# Side-chain swaps in a minibinder against thioredoxin

The target is thioredoxin from Alphaproteobacteria: MSTIKTIGDDDFAPLEAQTGDAPLLLIFSATWCGPCKALAPTLEDIADVYTPSVAFARIDIEQAPGLAERFGVRTVPTLVLRRGGQDKLRHVGVLTRTKLAAMLDEACQEPQA

The starting minibinder is: NREKKEKLEKLSEEDFAKIAEIFREKLEKGVSRRTALYLKNFLEAFEDYRNGKEEESARQMLVSNLGDAPDEKIEKIILDFLRNR

Predicted starting complex, target first:
């Protein structure tokens, strides 16, 4: 069972409120997306290590087109790292486990406000 | 498919450019919304690859996109290309 919940357009605001000051990684994907499938094991492993210090949510761009539009996501996979209600970092495409871990480590070190 | 995956791993930038042109033509002639999203996703990845942005990641995006086609028509296009290259 995946530790990363897939959310719809109506789920984002409650989820972000629940995360408080913790970083939130949004993972935009689609079922037709080969690179998304290839990245999924890395994301699951990372989530196992960083939860609950970092919150994770998967967004299917076909099921949640409002979120895709809101965040300007034109391609998948796209990772958007948020904290304090602001986009802190954005990565388009796949990335290595090492790079993903470094991104999250940096996010955990940032001042809350 | 292991054979398909091995062939995809050997494609050159010129090969990806040829596939991109085929996909652009397919997109212009009309496809389902789902297929259009797939084709656009590949074309954006190709633009990143051509522009040299994180070349290893960009190349992996192209290979992974072609490895999992959204429907039989696109799969046939990819397999025909691999057979005839």
């Amino acid at each position: 069972m995946s530790t990363i919940k897939t959310i719809g357009d109506d789920d984002f605001a409650p989820l972000e409120a629940q995360t408080g000051d913790a970083p939130l990684l949004l993972i935009f994907s689609a079922t037709w997306c080969g690179p998304c499938k290839a990245l999924a094991p890395t994301l699951e492993d990372i989530a196992d290590v960083y939860t609950p210090s970092v919150a994770f949510a998967r967004i299917d761009i076909e099921q949640a087109p409002g979120l895709a539009e809101r965040f300007g996501v034109r391609t998948v996979p796209t990772l958007v790292l948020r904290r304090g209600g602001q986009d802190k970092l954005r990565h388009v495409g796949v990335l290595t486990r090492t790079k993903l871990a470094a991104m999250l480590d940096e996010a955990c070190q940032e001042p809350q406000a | 498919n292991r054979e398909k995956k091995e062939k995809l791993e050997k494609l050159s930038e010129e090969d990806f450019a040829k596939i991109a042109e085929i996909f652009r033509e397919k997109l212009e002639k009309g496809v389902s919304r789902r297929t259009a999203l797939y084709l656009k996703n590949f074309l954006e990845a190709f633009e990143d690859y051509r522009n040299g942005k994180e070349e290893e990641s960009a190349r992996q995006m192209l290979v992974s996109n072609l490895g999992d086609a959204p429907d039989e028509k696109i799969e046939k296009i990819i397999l025909d290309f691999l057979r005839n290259r």

All structures and changes in binding described here come from computation, not measurement.

## Helix 3 and the target's W32

What happens when the binder takes the swap N41->F?

Prediction: The variant ranks far worse than the starting design, which remains the current lead. Binder N41, on helix 3, lies against target W32, T75 and V76 and hydrogen-bonds to the V76 backbone. Phenylalanine is bulkier and cannot make that bond, which may be why the variant has no reliable bound position.

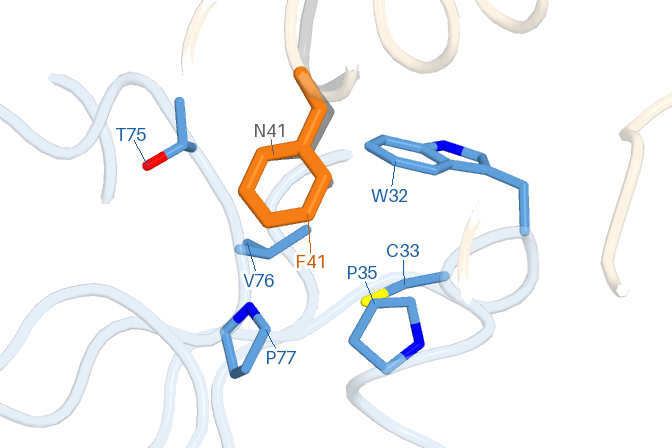
N41->F overlaid on the earlier pose, with the old side chain gray, the new one orange, and target residues including W32, T75 and V76 blue. These views use one predicted model apiece and draw its polar contacts as dashes; only those that persist from model to model count as bonds in the text.

What does Y38->W + N41->F do?

Prediction: The modelled interface deteriorates sharply. Binder Y38 rests against target W32 in the current lead, but this variant cannot be placed with confidence. Since N41->F alone fares similarly, the trial says little about tryptophan at 38.

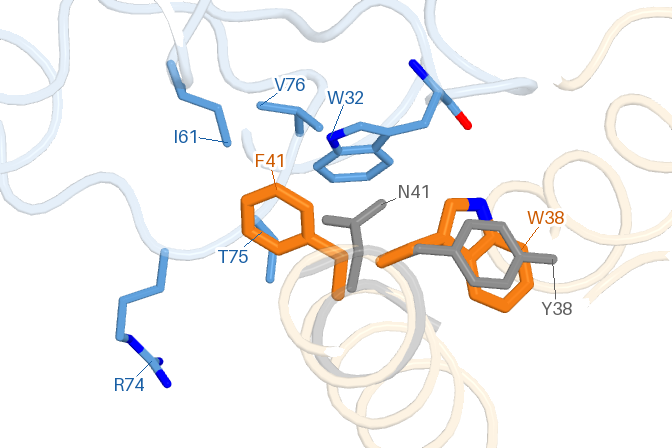
Y38->W + N41->F on the earlier pose, near target W32, T75 and V76.

## Helix 4 and the target's P35

How does S64->D fare?

Prediction: It ranks better and becomes the current lead. Both serine and aspartate at this helix 4 position sit against target P35. The swap adds a negative charge, but with no new partner the contacts do not explain the gain.

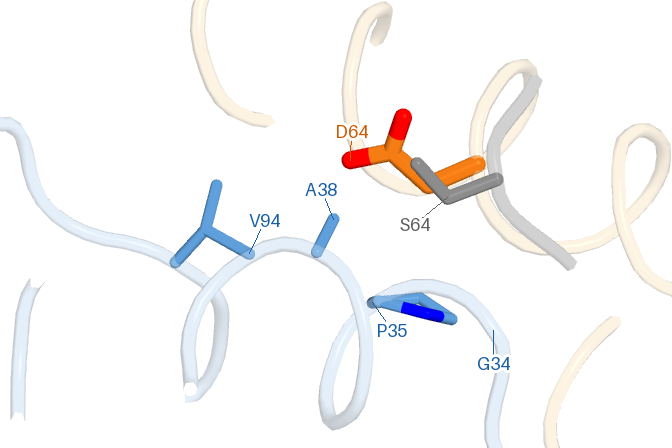
S64->D beside target G34, P35 and A38.

What follows from M61->Y + D64->N?

Prediction: Predicted binding is greatly reduced, and no dependable pose emerges. Binder M61 fits against target P35, P77 and G93, while binder D64 also meets P35. A rigid tyrosine ring may suit this patch less well than flexible methionine, though the loss of charge at 64 could also matter.

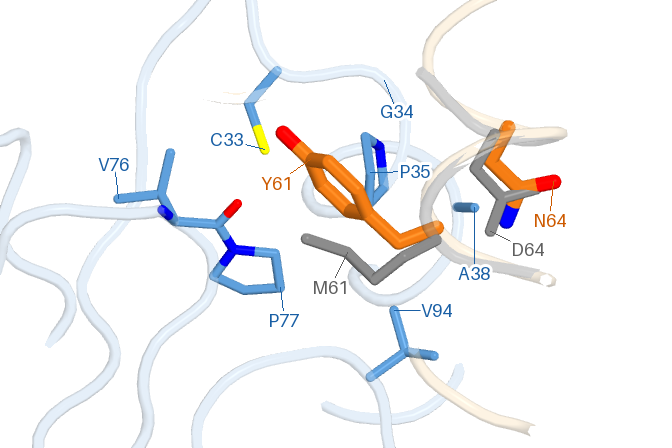
M61->Y + D64->N on the earlier pose, near target P35, P77 and V94.

## Along the target's loops

What is the effect of Y38->M + E44->Q?

Prediction: The pair ranks worse and is dropped. Binder M38 still meets target W32, and binder Q44 meets target T75 as the glutamate does. Elsewhere, binder D68 loses touch with target K37. Methionine may be a poorer partner for tryptophan than an aromatic ring, but this trial does not separate the swaps.

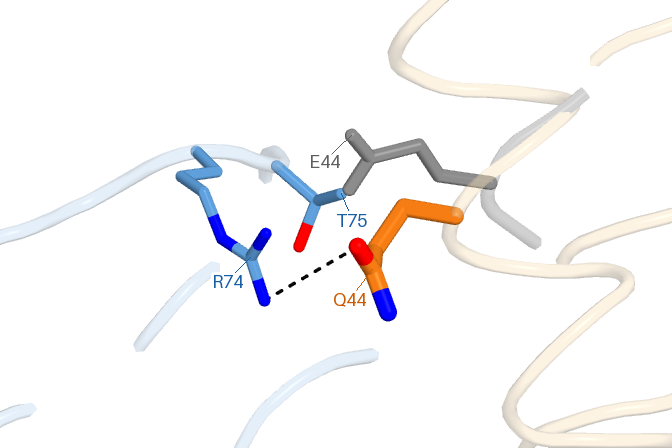
E44->Q beside target R74 and T75.

How does the design respond to R34->M + S57->Y?

Prediction: The modelled interface deteriorates severely, leaving the binder's placement uncertain. In the current lead, binder R34 on helix 3 hydrogen-bonds to target T31 and lies along W32, while binder S57 on helix 4 only grazes target V94. Methionine cannot supply that hydrogen bond, and tyrosine needs much more room than serine, so either swap could be responsible.

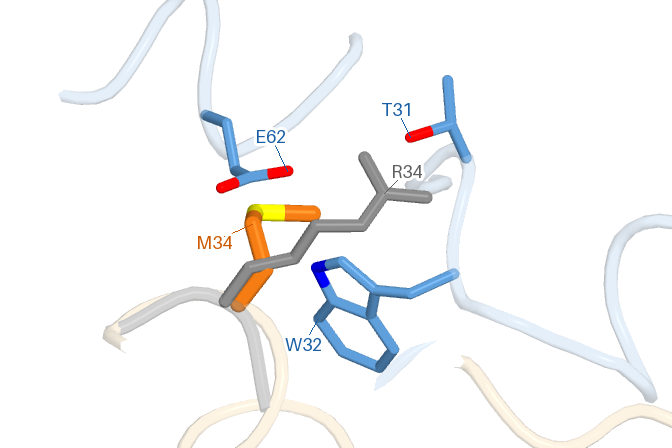
R34->M on the earlier pose, with target T31, W32 and E62.

Where does A45->I + E54->L rank?

Prediction: It ranks better, and both swaps join D64 in the current lead. Neither original side chain touches the target consistently. Now binder I45 on helix 3 brushes target T75 and V76, and binder L54, in a loop, rests on target V92. Binder D64 also gains target G34, while binder M61 loses target P77. Added nonpolar contact is a plausible reason for the gain, with the credit belonging to the pair.

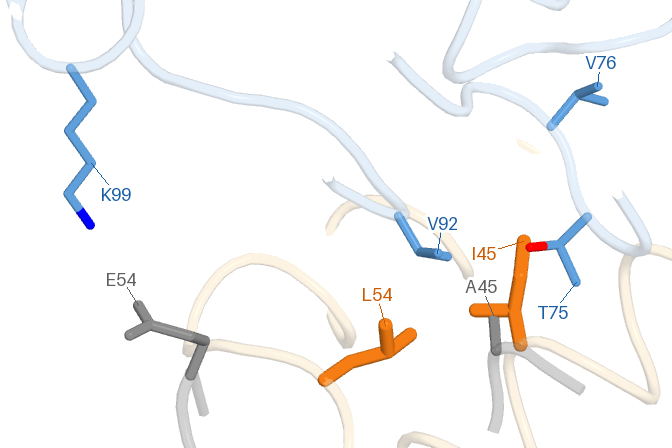
A45->I + E54->L with target T75, V76, V92 and K99.

What comes of E55->Q + N65->S?

Prediction: Predicted binding is greatly improved, making this the current lead. Binder E55, in a loop, forms a salt bridge with target K99, whereas Q55 has no lasting contact. On helix 4, binder N65 sits against target P35, which the smaller S65 only skims, and binder D64 loses target G34. These losses do not explain the gain, but they show that a design with less contact can rank higher.

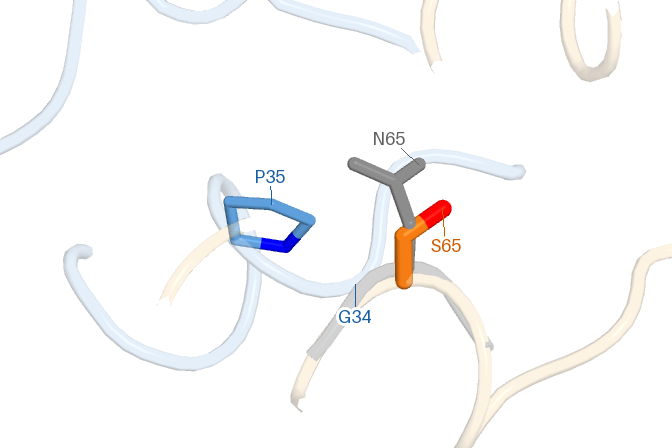
N65->S beside target G34 and P35.

## Both helices around the target's W32 and P35

What happens with R34->E + M61->D?

Prediction: The variant ranks far worse and has no trustworthy pose. Binder R34 contacts target T31 and W32 and forms a salt bridge with target E62, so glutamate here would probably be repelled. Binder M61 covers target P35, G93 and V94, a largely nonpolar patch where burying aspartate should be costly. Either effect, or both, could account for the drop.

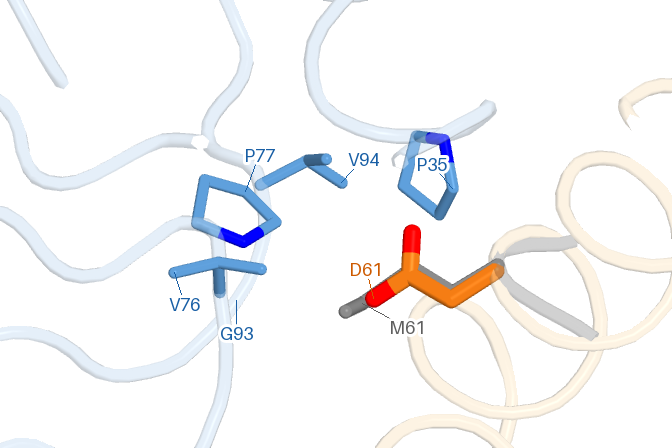
M61->D on the earlier pose, near target P35, G93 and V94.

How does D64->V + S65->K compare with the current lead?

Prediction: Predicted binding is much reduced. Binder D64 and S65 both lie by target P35, and their replacements cannot be located reliably. Branched valine is a modest helix former, and a long, positive lysine may fit poorly where serine sits, but neither is tested alone.

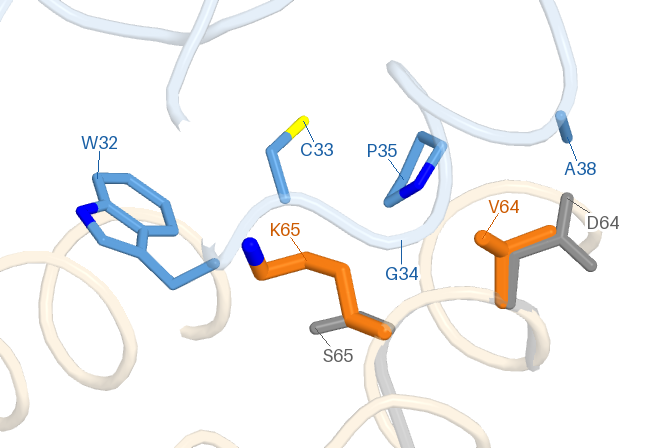
D64->V + S65->K on the earlier pose, near target G34, P35 and A38.

What does Y38->E do by itself?

Prediction: The modelled interface deteriorates greatly. Binder E38 still reaches target W32, but offers a charged carboxylate in place of a broad ring, probably a poor match for the tryptophan's flat surface. The effect also extends to binder D68, which loses its contact and salt bridge with target K37.

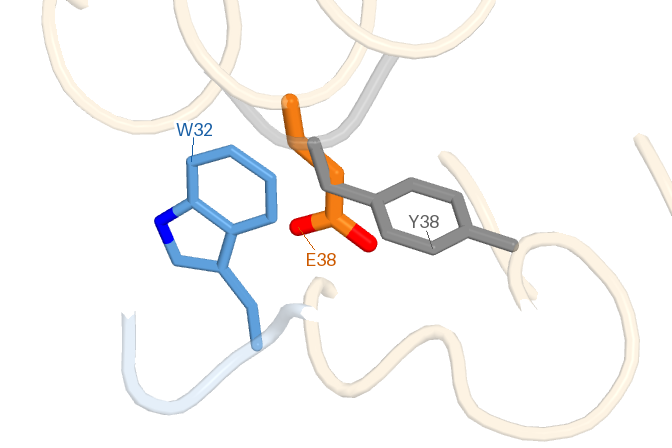
Y38->E beside target W32.

What is the result of N41->Y + M61->Y?

Prediction: It ranks far worse, with no convincing bound arrangement. In the current lead, binder N41 bonds to the backbone of target V76, and binder M61 lies over target P35, G93 and V94. As in earlier trials, large rings may be hard to accommodate at these positions, although their separate effects here are unknown.

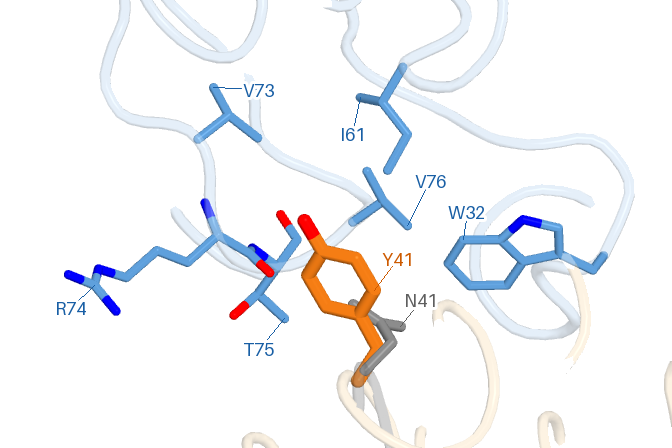
N41->Y on the earlier pose, near target W32, T75 and V76.

How does N41->H + D64->P turn out?

Prediction: Predicted binding is sharply reduced, and the new contacts are uncertain. Histidine can form hydrogen bonds, but its ring may not reach the target's V76 backbone as asparagine does. Proline lacks a backbone NH and could distort helix 4 where it meets target P35, so the loss cannot be assigned to histidine alone.

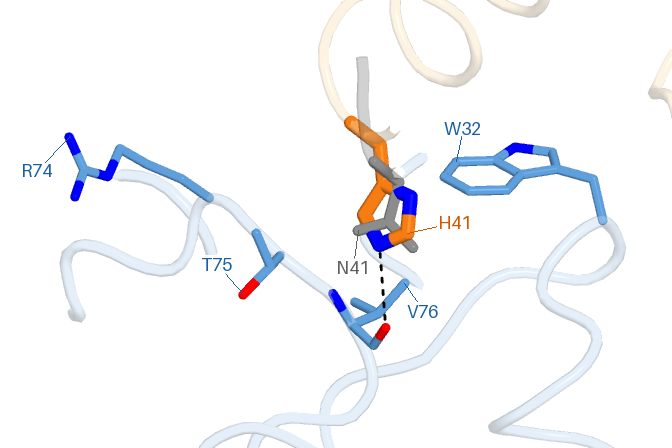
N41->H with target W32, R74, T75 and V76.

What about R34->Y + Y38->L?

Prediction: This pair ranks far worse and yields no reliable pose. Binder R34 and Y38 both lean on target W32, with the arginine also bonding to target T31 and E62. The swaps remove the positive charge at 34 and the ring at 38 together, which may undo the fit around the tryptophan.

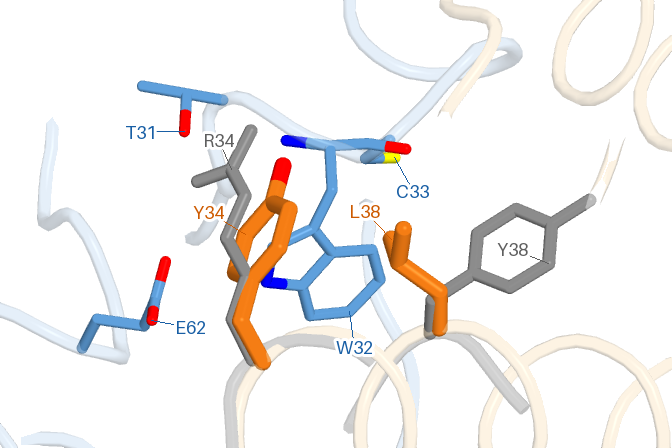
R34->Y + Y38->L on the earlier pose, near target T31, W32 and E62.

## The target's W32, E62 and neighbouring loops

What changes with L37->K + S57->N?

Prediction: The modelled interface deteriorates, so the current lead stays. Like the leucine, the binder's new K37 touches target W32 and E62, and it adds a salt bridge to E62. Binder N57 turns a glancing touch on target V94 into fuller contact and a backbone hydrogen bond. The contacts alone do not explain the decline; perhaps stripping water from these polar groups costs more than the bonds return.

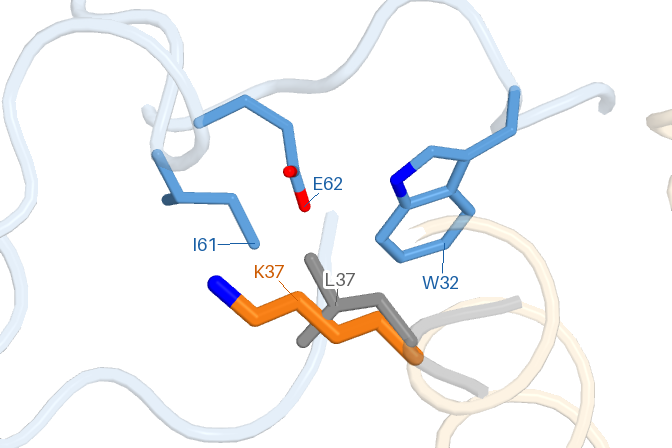
L37->K beside target W32, I61 and E62.

How does Y38->M fare alone?

Prediction: It ranks worse. Binder position 38 contacts target W32 with either side chain, so the difference probably lies in the quality of the fit. Methionine costs less than glutamate does here, suggesting that nonpolar surface helps and that tyrosine's flat ring helps more.

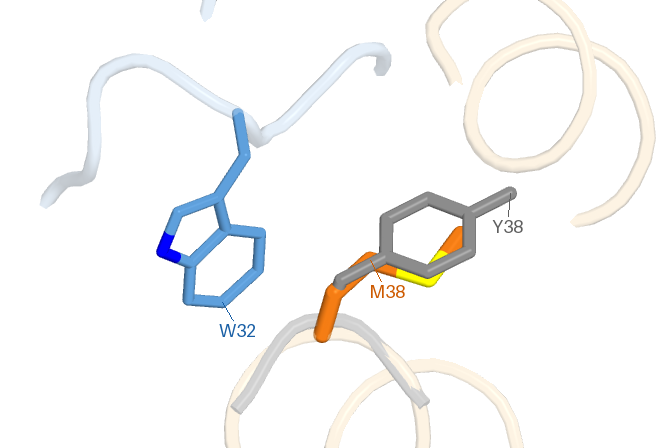
Y38->M beside target W32.

What does R34->Q + E44->L bring?

Prediction: Predicted binding is essentially unchanged, and the swaps are not carried forward. Binder Q34 keeps the contact with target W32 but gives up the arginine's bonds to T31 and E62. Binder L44 settles against target R74, whereas E44 only brushes R74 and T75. A gain may offset a loss, or both swaps may matter little.

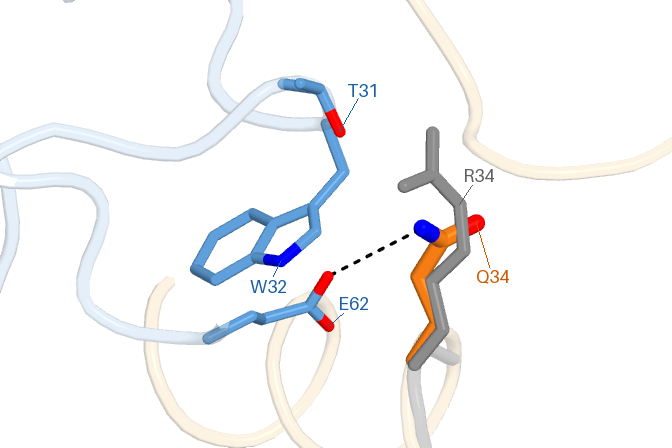
R34->Q with target T31, W32 and E62.

## The whole interface

The best design carries A45->I + E54->L + E55->Q + S64->D + N65->S. It ranks far better than the start, and its interface is predicted with confidence.

Its sequence is: NREKKEKLEKLSEEDFAKIAEIFREKLEKGVSRRTALYLKNFLEIFEDYRNGKLQESARQMLVDSLGDAPDEKIEKIILDFLRNR

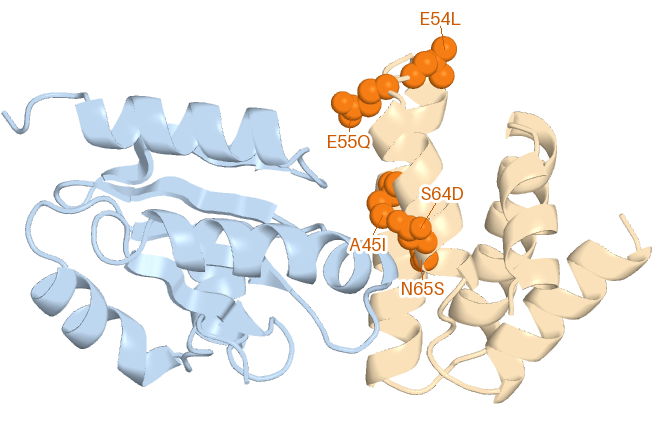
The final complex, with the target pale blue, the binder pale orange and the side chains that differ from the start as orange spheres.

What does this target want from a binder?

On helix 3, the predictions favor surrounding target W32 with binder R34, L37, Y38 and N41. Single swaps give the clearest support for tyrosine at 38, ahead of methionine and well ahead of glutamate, and for compact asparagine at 41, which bonds to the target's V76 backbone. Nonpolar leucine appears to suit 37. Arginine at 34 reaches target T31 and E62, though glutamine is tolerated there when paired with E44->L.

On helix 4, they favor a flexible, nonpolar M61 over target P35, G93 and V94, and aspartate rather than serine at 64, beside P35. In the following loop, binder D68 pairs with target K37. Binder I45 and L54 help as a pair, with I45 resting on target T75 in the best design. Neutral Q55 with small S65 brings a large predicted gain that the contacts leave unexplained.

The predictions disfavor phenylalanine at 41 and glutamate at 38. From paired swaps, and so with less certainty, they also argue against other rings at 41, tyrosine or aspartate at 61, glutamate, methionine or tyrosine at 34, valine or proline at 64, and lysine at 65. Overall, they favor preserving the fit around target W32 and P35 over simply adding salt bridges or hydrogen bonds.